Q: What surface of the target does the binder cover?

A: It covers a patch where two helices and a nearby loop come together on an FCP1 homology domain-containing protein from Cytophagales. The binder is a nanobody of 117 residues, and both chains are numbered sequentially from their first residue.

Target sequence: MTKTLLILDLDETLIHASEEPIPELTPDFVLWKHYHVYKRPFLEEFIQICQQYFELAIWSSATSDYVNKIVKEILPKDIELSFVWSRKKCTYATYPINYLESSGLAYDHYSLPRVWFKKLYKVKKRGYSLDKVLIVDNSPEKLFYNYGNAIYVEDFTGDTNDQELMFLSKYLPTLHAVENVRVLEKRGWKTTVNK

Starting nanobody: EVQLVESGGGLVQPGGSLRLSCAASGGTESIIIMGWFRQAPGKEREFVAAISWSGRNAAYADSVKGRFTISADNSKNTAYLQMNSLKPEDTAVYYCAKNIVWKGADWGQGTLVTVSS

In silico complex, binder last:
Amino acid sequence: MTKTLLILDLDETLIHASEEPIPELTPDFVLWKHYHVYKRPFLEEFIQICQQYFELAIWSSATSDYVNKIVKEILPKDIELSFVWSRKKCTYATYPINYLESSGLAYDHYSLPRVWFKKLYKVKKRGYSLDKVLIVDNSPEKLFYNYGNAIYVEDFTGDTNDQELMFLSKYLPTLHAVENVRVLEKRGWKTTVNK
Amino acid sequence: EVQLVESGGGLVQPGGSLRLSCAASGGTESIIIMGWFRQAPGKEREFVAAISWSGRNAAYADSVKGRFTISADNSKNTAYLQMNSLKPEDTAVYYCAKNIVWKGADWGQGTLVTVSS
Repeated sequence: MTKTLLILDLDETLIHASEEPIPELTPDFVLWKHYHVYKRPFLEEFIQICQQYFELAIWSSATSDYVNKIVKEILPKDIELSFVWSRKKCTYATYPINYLESSGLAYDHYSLPRVWFKKLYKVKKRGYSLDKVLIVDNSPEKLFYNYGNAIYVEDFTGDTNDQELMFLSKYLPTLHAVENVRVLEKRGWKTTVNK
Repeated sequence: EVQLVESGGGLVQPGGSLRLSCAASGGTESIIIMGWFRQAPGKEREFVAAISWSGRNAAYADSVKGRFTISADNSKNTAYLQMNSLKPEDTAVYYCAKNIVWKGADWGQGTLVTVSS
């Protein structure tokens, strides 16, 4: 039986990178003498648990050099990743017009908002069944086209008491043997595992 | 299979302190996170605190932040929950759990904490 694919975002999901150091915090590492990078609490434990249940992949809307360096710093050296995708795999576009008109989102009519969408048809083209693909991101707008596969996490911006990955470590394994993840309601997942 | 044994519960007055222990044996190399949960009579079980087995990360429920401290001693395969400034609403059976419990076999037996004047 083919393992479910788990696709993970980086920034504000697994790490936070800032140009200025966060007061009273020591970054886990500094990239290019410029990005002060902070690992989300329980990151290492989260990855260890997820490796037991899933094929893992990375998809970030950041540049490839950045993504590759972050992955090298935060994941085990011998980790097996199905792919590591960066901005070049995203689609930079506006929302569909009829969605913008009905959504209540604030936007400038002269400069429509653009988003780096993560469109899962590119994953399907690599031979994955989307019934067994999960994608985790803090940015619901990037997952606009991926409603049935998406798991949303709160932004990580350096809070050392953040618990998101700890609870996600409890939730995600409950999905590993599901035949079709797209038919499951996954919104509100944190409320259900908190109890 | 990992076996978990809680101890350290008892009766204490409001404002008092207790230290709970969770001793692990058998298959302890599979422990990644150790957690404490509690269940008061007639209520659902709730998260209290968790610690990575390395000691790198700890997390607390809002209701216990600043009063409870979780720690781990890997050489003794034991996690501890120091509970200070105890309140009557902390009365519950306290359970430890490996990897924040995915399955019931990872729960300990529980230890009763009663906070009462």

On the target, one helix offers E44, E45, Q48 and I49, another offers Q163, M166, F167 and K170, and the loop adds P41 and F42. The patch is therefore greasy in places and charged in others. In the starting design, I32 and I33 of CDR1 pack on the first helix, CDR2 lies over the loop and both helices, and I100 of CDR3 rests on M166 and K170. The structures and outcomes described here are all computed; no experiment has tested them.

## W102->D

Q: W102, in CDR3, packs on the target's P173 and T174. What does W102->D do to the starting design?

A: The mutation is predicted to be beneficial, and this design becomes the incumbent. D102 makes no steady contact with the target, so the tryptophan's packing is simply gone. Elsewhere, the binder's I33 now also packs on I49, while R56 stops packing on E44. The contacts only partly explain the gain; a negative charge may suit a neighborhood that includes the target's K170.

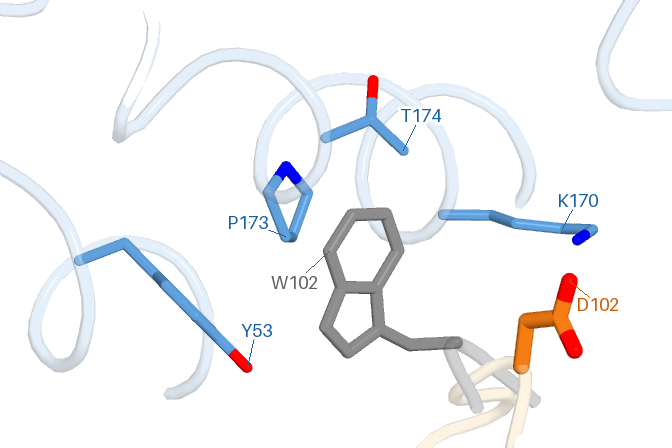
W102->D in close-up, with the old side chain gray, the new one orange and the target's Y53, K170, P173 and T174 blue. Only one of the repeated predictions is pictured each time, with dashes for its possible hydrogen bonds; only those that persist from model to model count as bonds in the text.

## I32->F

Q: I32, in CDR1, packs on E45, Q48 and I49 of the target. How does the incumbent fare with I32->F?

A: It scores below the incumbent, which stays in place, so the mutation is predicted to be unfavorable here. F32 packs on the same three residues as the isoleucine. The listed contacts therefore don't explain the loss, though the larger aromatic ring may fit less easily.

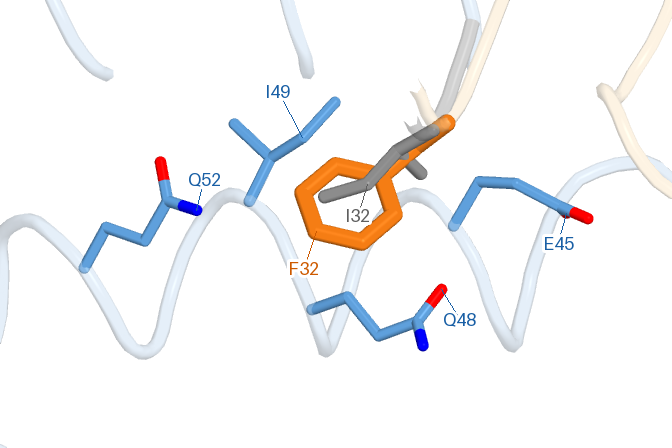
I32->F beside the target's E45, Q48, I49 and Q52.

## I33->L + S52->N + N57->L

Q: I33 of CDR1 packs on F42, E45 and I49, S52 of CDR2 on F42 and E45, and N57 of CDR2 on P41 and F42, with a side-chain H-bond to the backbone of F42. What follows from I33->L + S52->N + N57->L?

A: Together they are predicted to be strongly deleterious, and the incumbent stays. The model finds no placement it trusts, so the new contacts can't be read. Leucine at 57 cannot form the asparagine's side-chain H-bond, which may contribute, but the three mutations can't be separated here.

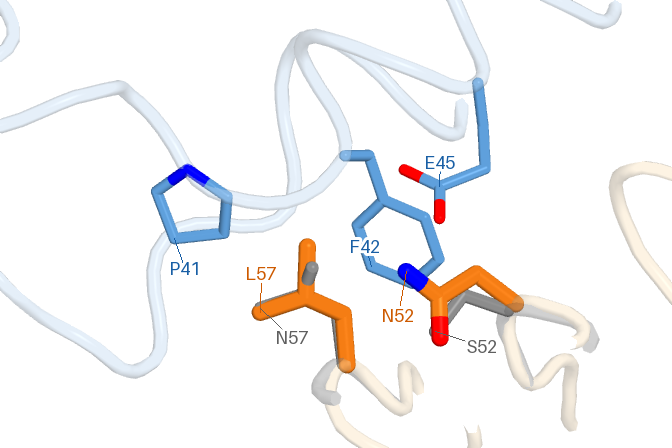
N57->L and S52->N laid onto the earlier design's pose, with the target's P41, F42 and E45.

## I32->L + A59->S + I100->V

Q: A59, in CDR2, packs on F42, Q163 and M166, while I32 and I100 hold the CDR1 and CDR3 contacts already described. How does I32->L + A59->S + I100->V score?

A: Far below the incumbent, which is kept. L32 holds all its predecessor's contacts. S59 keeps only F42 as a packing partner but gains H-bonds to N161 and Q163, and V100 keeps M166 but loses K170. New H-bonds evidently don't guarantee a better prediction. The smaller valine may give up useful packing, although no single mutation can be blamed.

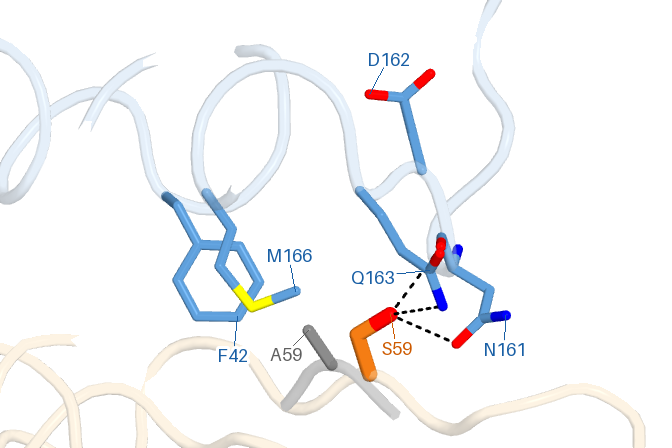
A59->S among the target's F42, N161, D162, Q163 and M166.

## S52->R + N57->W + I100->Q

Q: Two CDR2 positions over the target's loop and one CDR3 position over M166 and K170 change together. What does S52->R + N57->W + I100->Q do?

A: The set is computed to be highly unfavorable, and the incumbent remains. No trustworthy interface is predicted, so the fate of the old contacts is unknown. One likely factor is bulk, since arginine and tryptophan are much larger than the serine and asparagine they replace, but the trial doesn't isolate it.

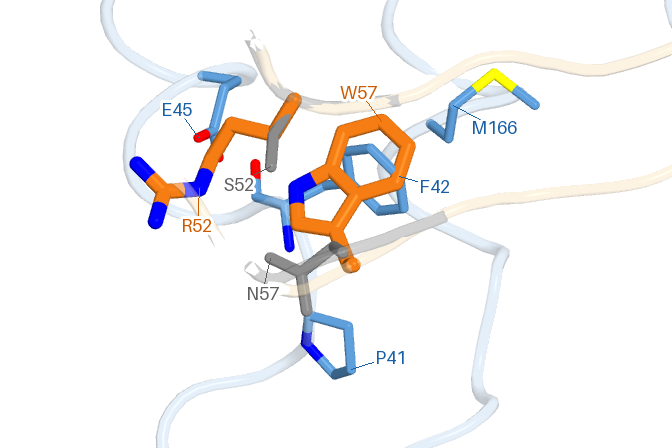
N57->W and S52->R laid onto the earlier design's pose, near the target's P41, F42, E45 and M166.

## I33->E

Q: In the incumbent, I33 packs on F42, E45 and I49. What if this greasy CDR1 residue becomes acidic, as I33->E?

A: This mutation, made alone, is predicted to be severely harmful, and the incumbent stands. The binder takes a different pose, in which E33 lies close to the target's E19, a residue of the same charge. Putting a negative charge where the incumbent meets F42, I49 and the acidic E45 probably disfavors the original pose.

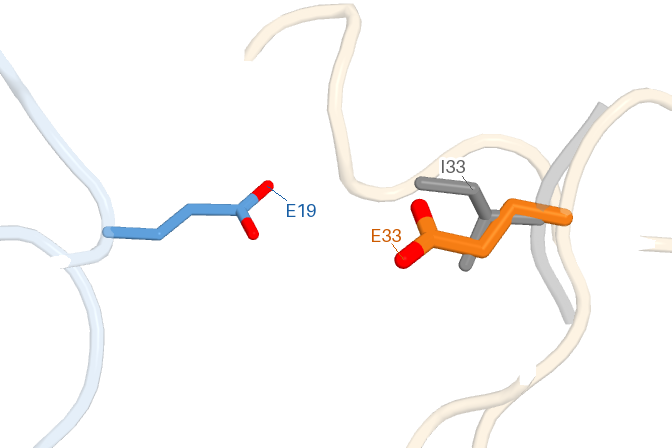
I33->E in the new pose, with the old binder laid onto it and the target's E19 shown.

## S52->R

Q: S52, in CDR2, is a small residue packing on F42 and E45. What does S52->R do on its own?

A: It is predicted to weaken binding greatly, so the incumbent is unchanged. The model gives no dependable pose for R52. A positive charge might be expected to suit the target's E45, so size is the likelier problem: arginine is far longer than serine.

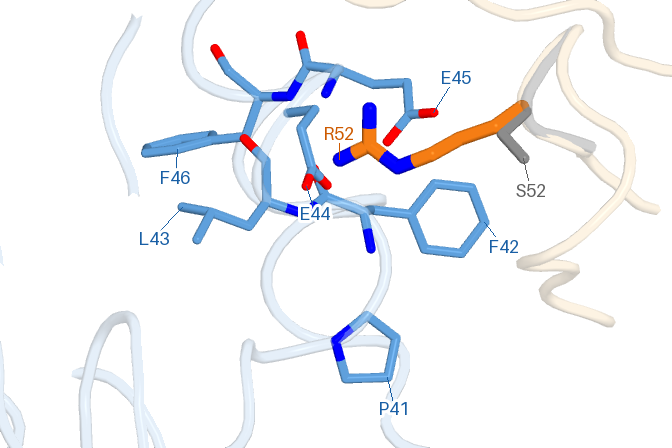
S52->R laid onto the earlier design's pose, near the target's P41, F42, L43, E44, E45 and F46.

## A50->W + A58->W + I100->P

Q: A50 packs on M166, A58 only grazes F42, and I100 packs on M166 and K170. How does the incumbent take A50->W + A58->W + I100->P?

A: Badly: the combination is predicted to be very harmful and is not carried forward. The modelled interface is no longer reliable. Two tryptophans in place of two alanines add a great deal of bulk, which is a plausible cause, yet the proline could matter as well.

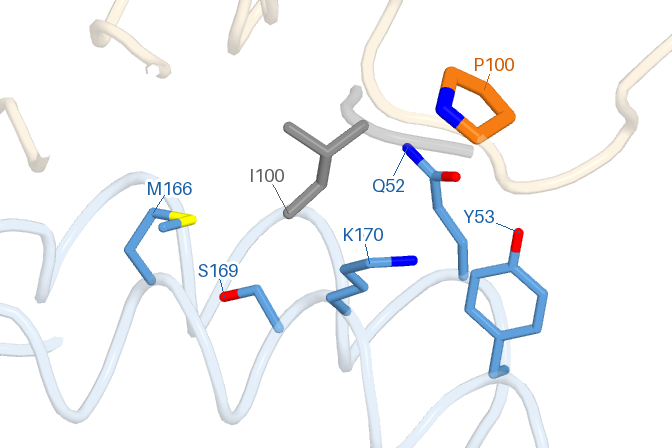
I100->P laid onto the earlier design's pose, with the target's Q52, Y53, M166, S169 and K170.

## A58->Y

Q: A58 sits in CDR2 with only slight contact to F42. What does A58->Y change?

A: The design scores below the incumbent, which is retained; the mutation is computed to be unfavorable. Y58 touches F42 as lightly as the alanine does. Nearby, the binder's N57 gains an H-bond to E45, but R56 loses its salt bridge with that same glutamate. Losing the pairing of opposite charges may outweigh the new H-bond.

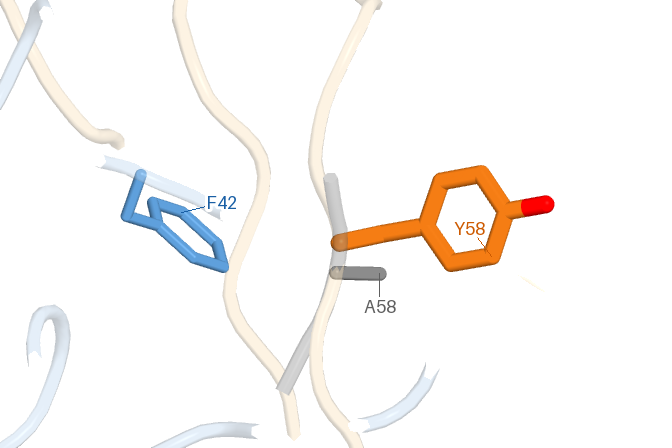
A58->Y beside the target's F42.

## I32->T + S52->G + N57->K

Q: I32 covers E45, Q48 and I49, while S52 and N57 sit over the loop. What is the effect of I32->T + S52->G + N57->K?

A: The three are predicted to be heavily deleterious together, leaving the incumbent as it was. Again the binder cannot be placed with confidence. Threonine and glycine offer less greasy surface than isoleucine and serine, which may hurt packing, but the share of each mutation stays unknown.

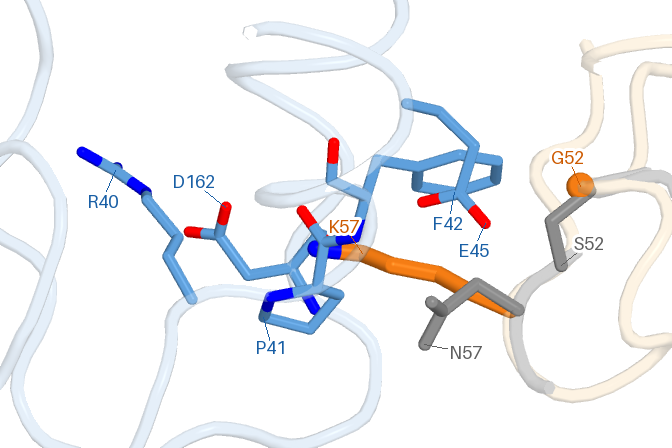
N57->K and S52->G laid onto the earlier design's pose, near the target's R40, P41, F42, E45 and D162.

## I100->L

Q: I100, in CDR3, packs on M166 and K170. What does I100->L do?

A: It is predicted to strengthen binding, and the design becomes the new incumbent. L100 packs on the same two residues. Leucine is as greasy as isoleucine and the same size but differently branched, so a subtly better fit is possible, though the contacts themselves don't show one.

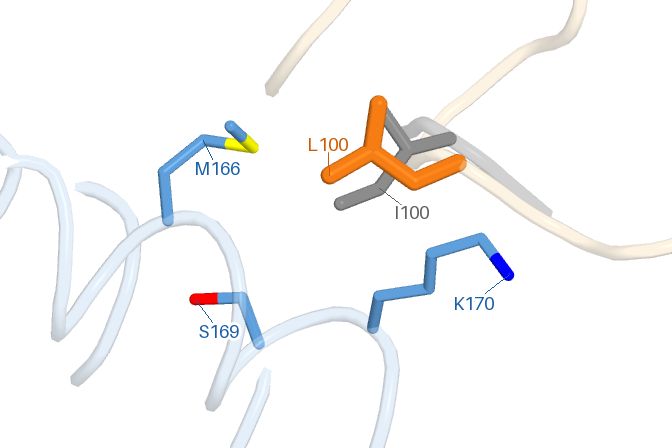
I100->L beside the target's M166, S169 and K170.

## I32->F, with L100 in place

Q: The incumbent now carries L100. How does I32->F behave in this setting?

A: It is predicted to be roughly neutral, and the incumbent is kept. F32 still packs on E45, Q48 and I49. Around it, N57 shows its side-chain H-bond to the backbone of F42, and the binder's N99 packs on I49. These additions bring no clear predicted gain, and the contacts don't say why.

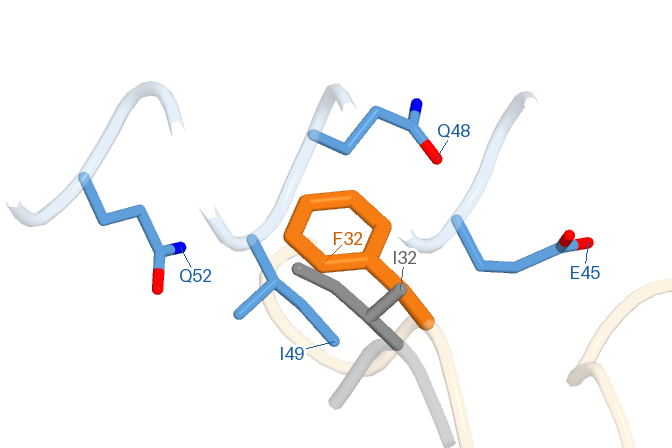
I32->F in the L100 setting, with the target's E45, Q48, I49 and Q52.

## I32->E

Q: What if the same CDR1 position takes an acid instead, as I32->E?

A: The mutation is computed to be extremely unfavorable, and the incumbent holds. E32 has no confidently modelled position. The isoleucine packs beside the target's E45, so repulsion between two negative charges, where a greasy contact used to be, is a reasonable inference.

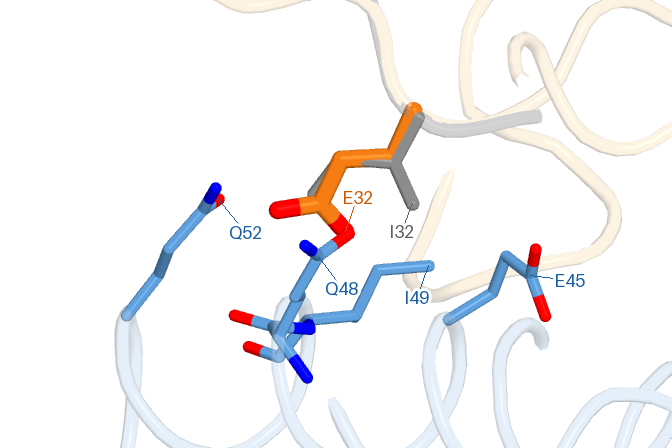
I32->E laid onto the earlier design's pose, with the target's E45, Q48, I49 and Q52.

## I32->F + V101->S + G104->P

Q: V101 and G104, both in CDR3, make no steady contact with the target. What happens when I32->F + V101->S + G104->P are made together?

A: The design scores above the incumbent and replaces it, so the set is predicted to be favorable. F32 packs as the isoleucine did, S101 just grazes K170, and P104 still has no steady contact. N57 shows its H-bond to the backbone of F42, N99 packs on I49, and the backbone of L100 forms an H-bond to K170. I32->F alone is about neutral on the same background, so the gain depends on one or both CDR3 mutations, perhaps through a better-shaped loop.

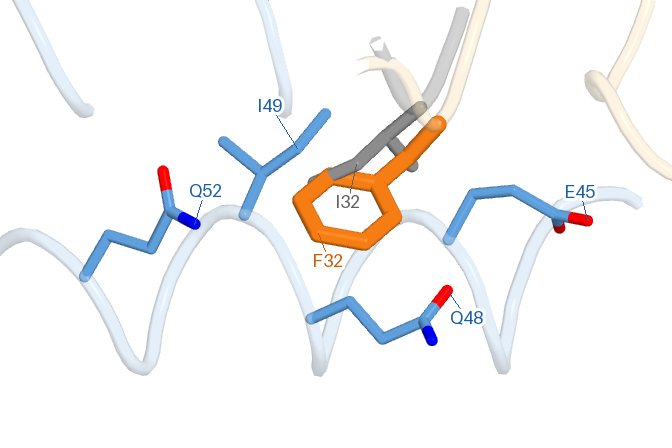
I32->F in the triple mutant, with the target's E45, Q48, I49 and Q52.

## N57->L

Q: N57 packs on P41 and F42 and forms a side-chain H-bond to the backbone of F42. What does N57->L do by itself?

A: It is predicted to be profoundly harmful, and the incumbent stays. No confident pose remains to inspect. Leucine could still offer greasy packing but cannot make the side-chain H-bond, so losing that bond is the likely cost.

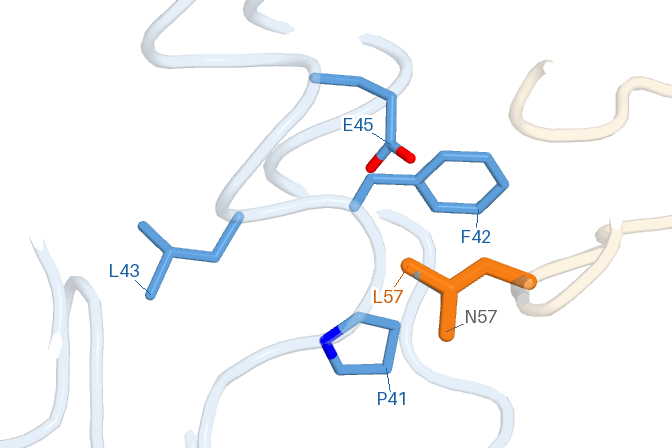
N57->L laid onto the earlier design's pose, near the target's P41, F42, L43 and E45.

## The best design

Q: Which design ends up as the overall best?

A: It is the one carrying I32->F, I100->L, V101->S, W102->D and G104->P, predicted to be far better than the start.

Final nanobody: EVQLVESGGGLVQPGGSLRLSCAASGGTESIFIMGWFRQAPGKEREFVAAISWSGRNAAYADSVKGRFTISADNSKNTAYLQMNSLKPEDTAVYYCAKNLSDKPADWGQGTLVTVSS

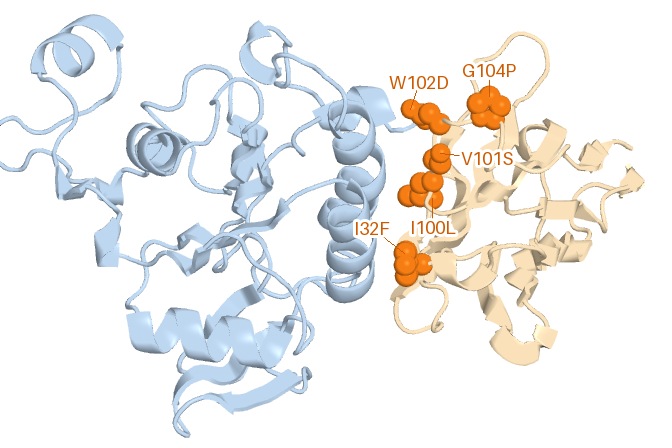
The whole final complex, target pale blue and binder pale orange, with the side chains that differ from the start as orange spheres.

## What this target wants

Q: What do the predictions favor in a binder for this surface?

A: They favor a greasy CDR1 over the first helix. Position 33 is best left as isoleucine, and position 32 accepts isoleucine or, in the later settings, phenylalanine. Glutamate is strongly disfavored at both, next to the target's E45.

In CDR2, they favor small S52 and the native N57, which reaches the backbone of F42. Arginine at 52 and leucine at 57 each fail alone; the other replacements there fail only in company, so their own effects are uncertain. A58 is better than tyrosine. A50 and A59 are worth keeping, though their replacements were never tested singly. R56 is modelled in salt bridges with the target's E44 and E45, so its positive charge looks worth preserving.

In CDR3, leucine at 100 suits M166 and K170, while valine, glutamine and proline appear only in failing combinations. Aspartate at 102 is favored over tryptophan, and in the final model it forms a salt bridge with K170. S101 and P104 are favored as part of a set, not individually proven.

Above all, avoid acids facing E45 and oversized side chains over the F42 loop.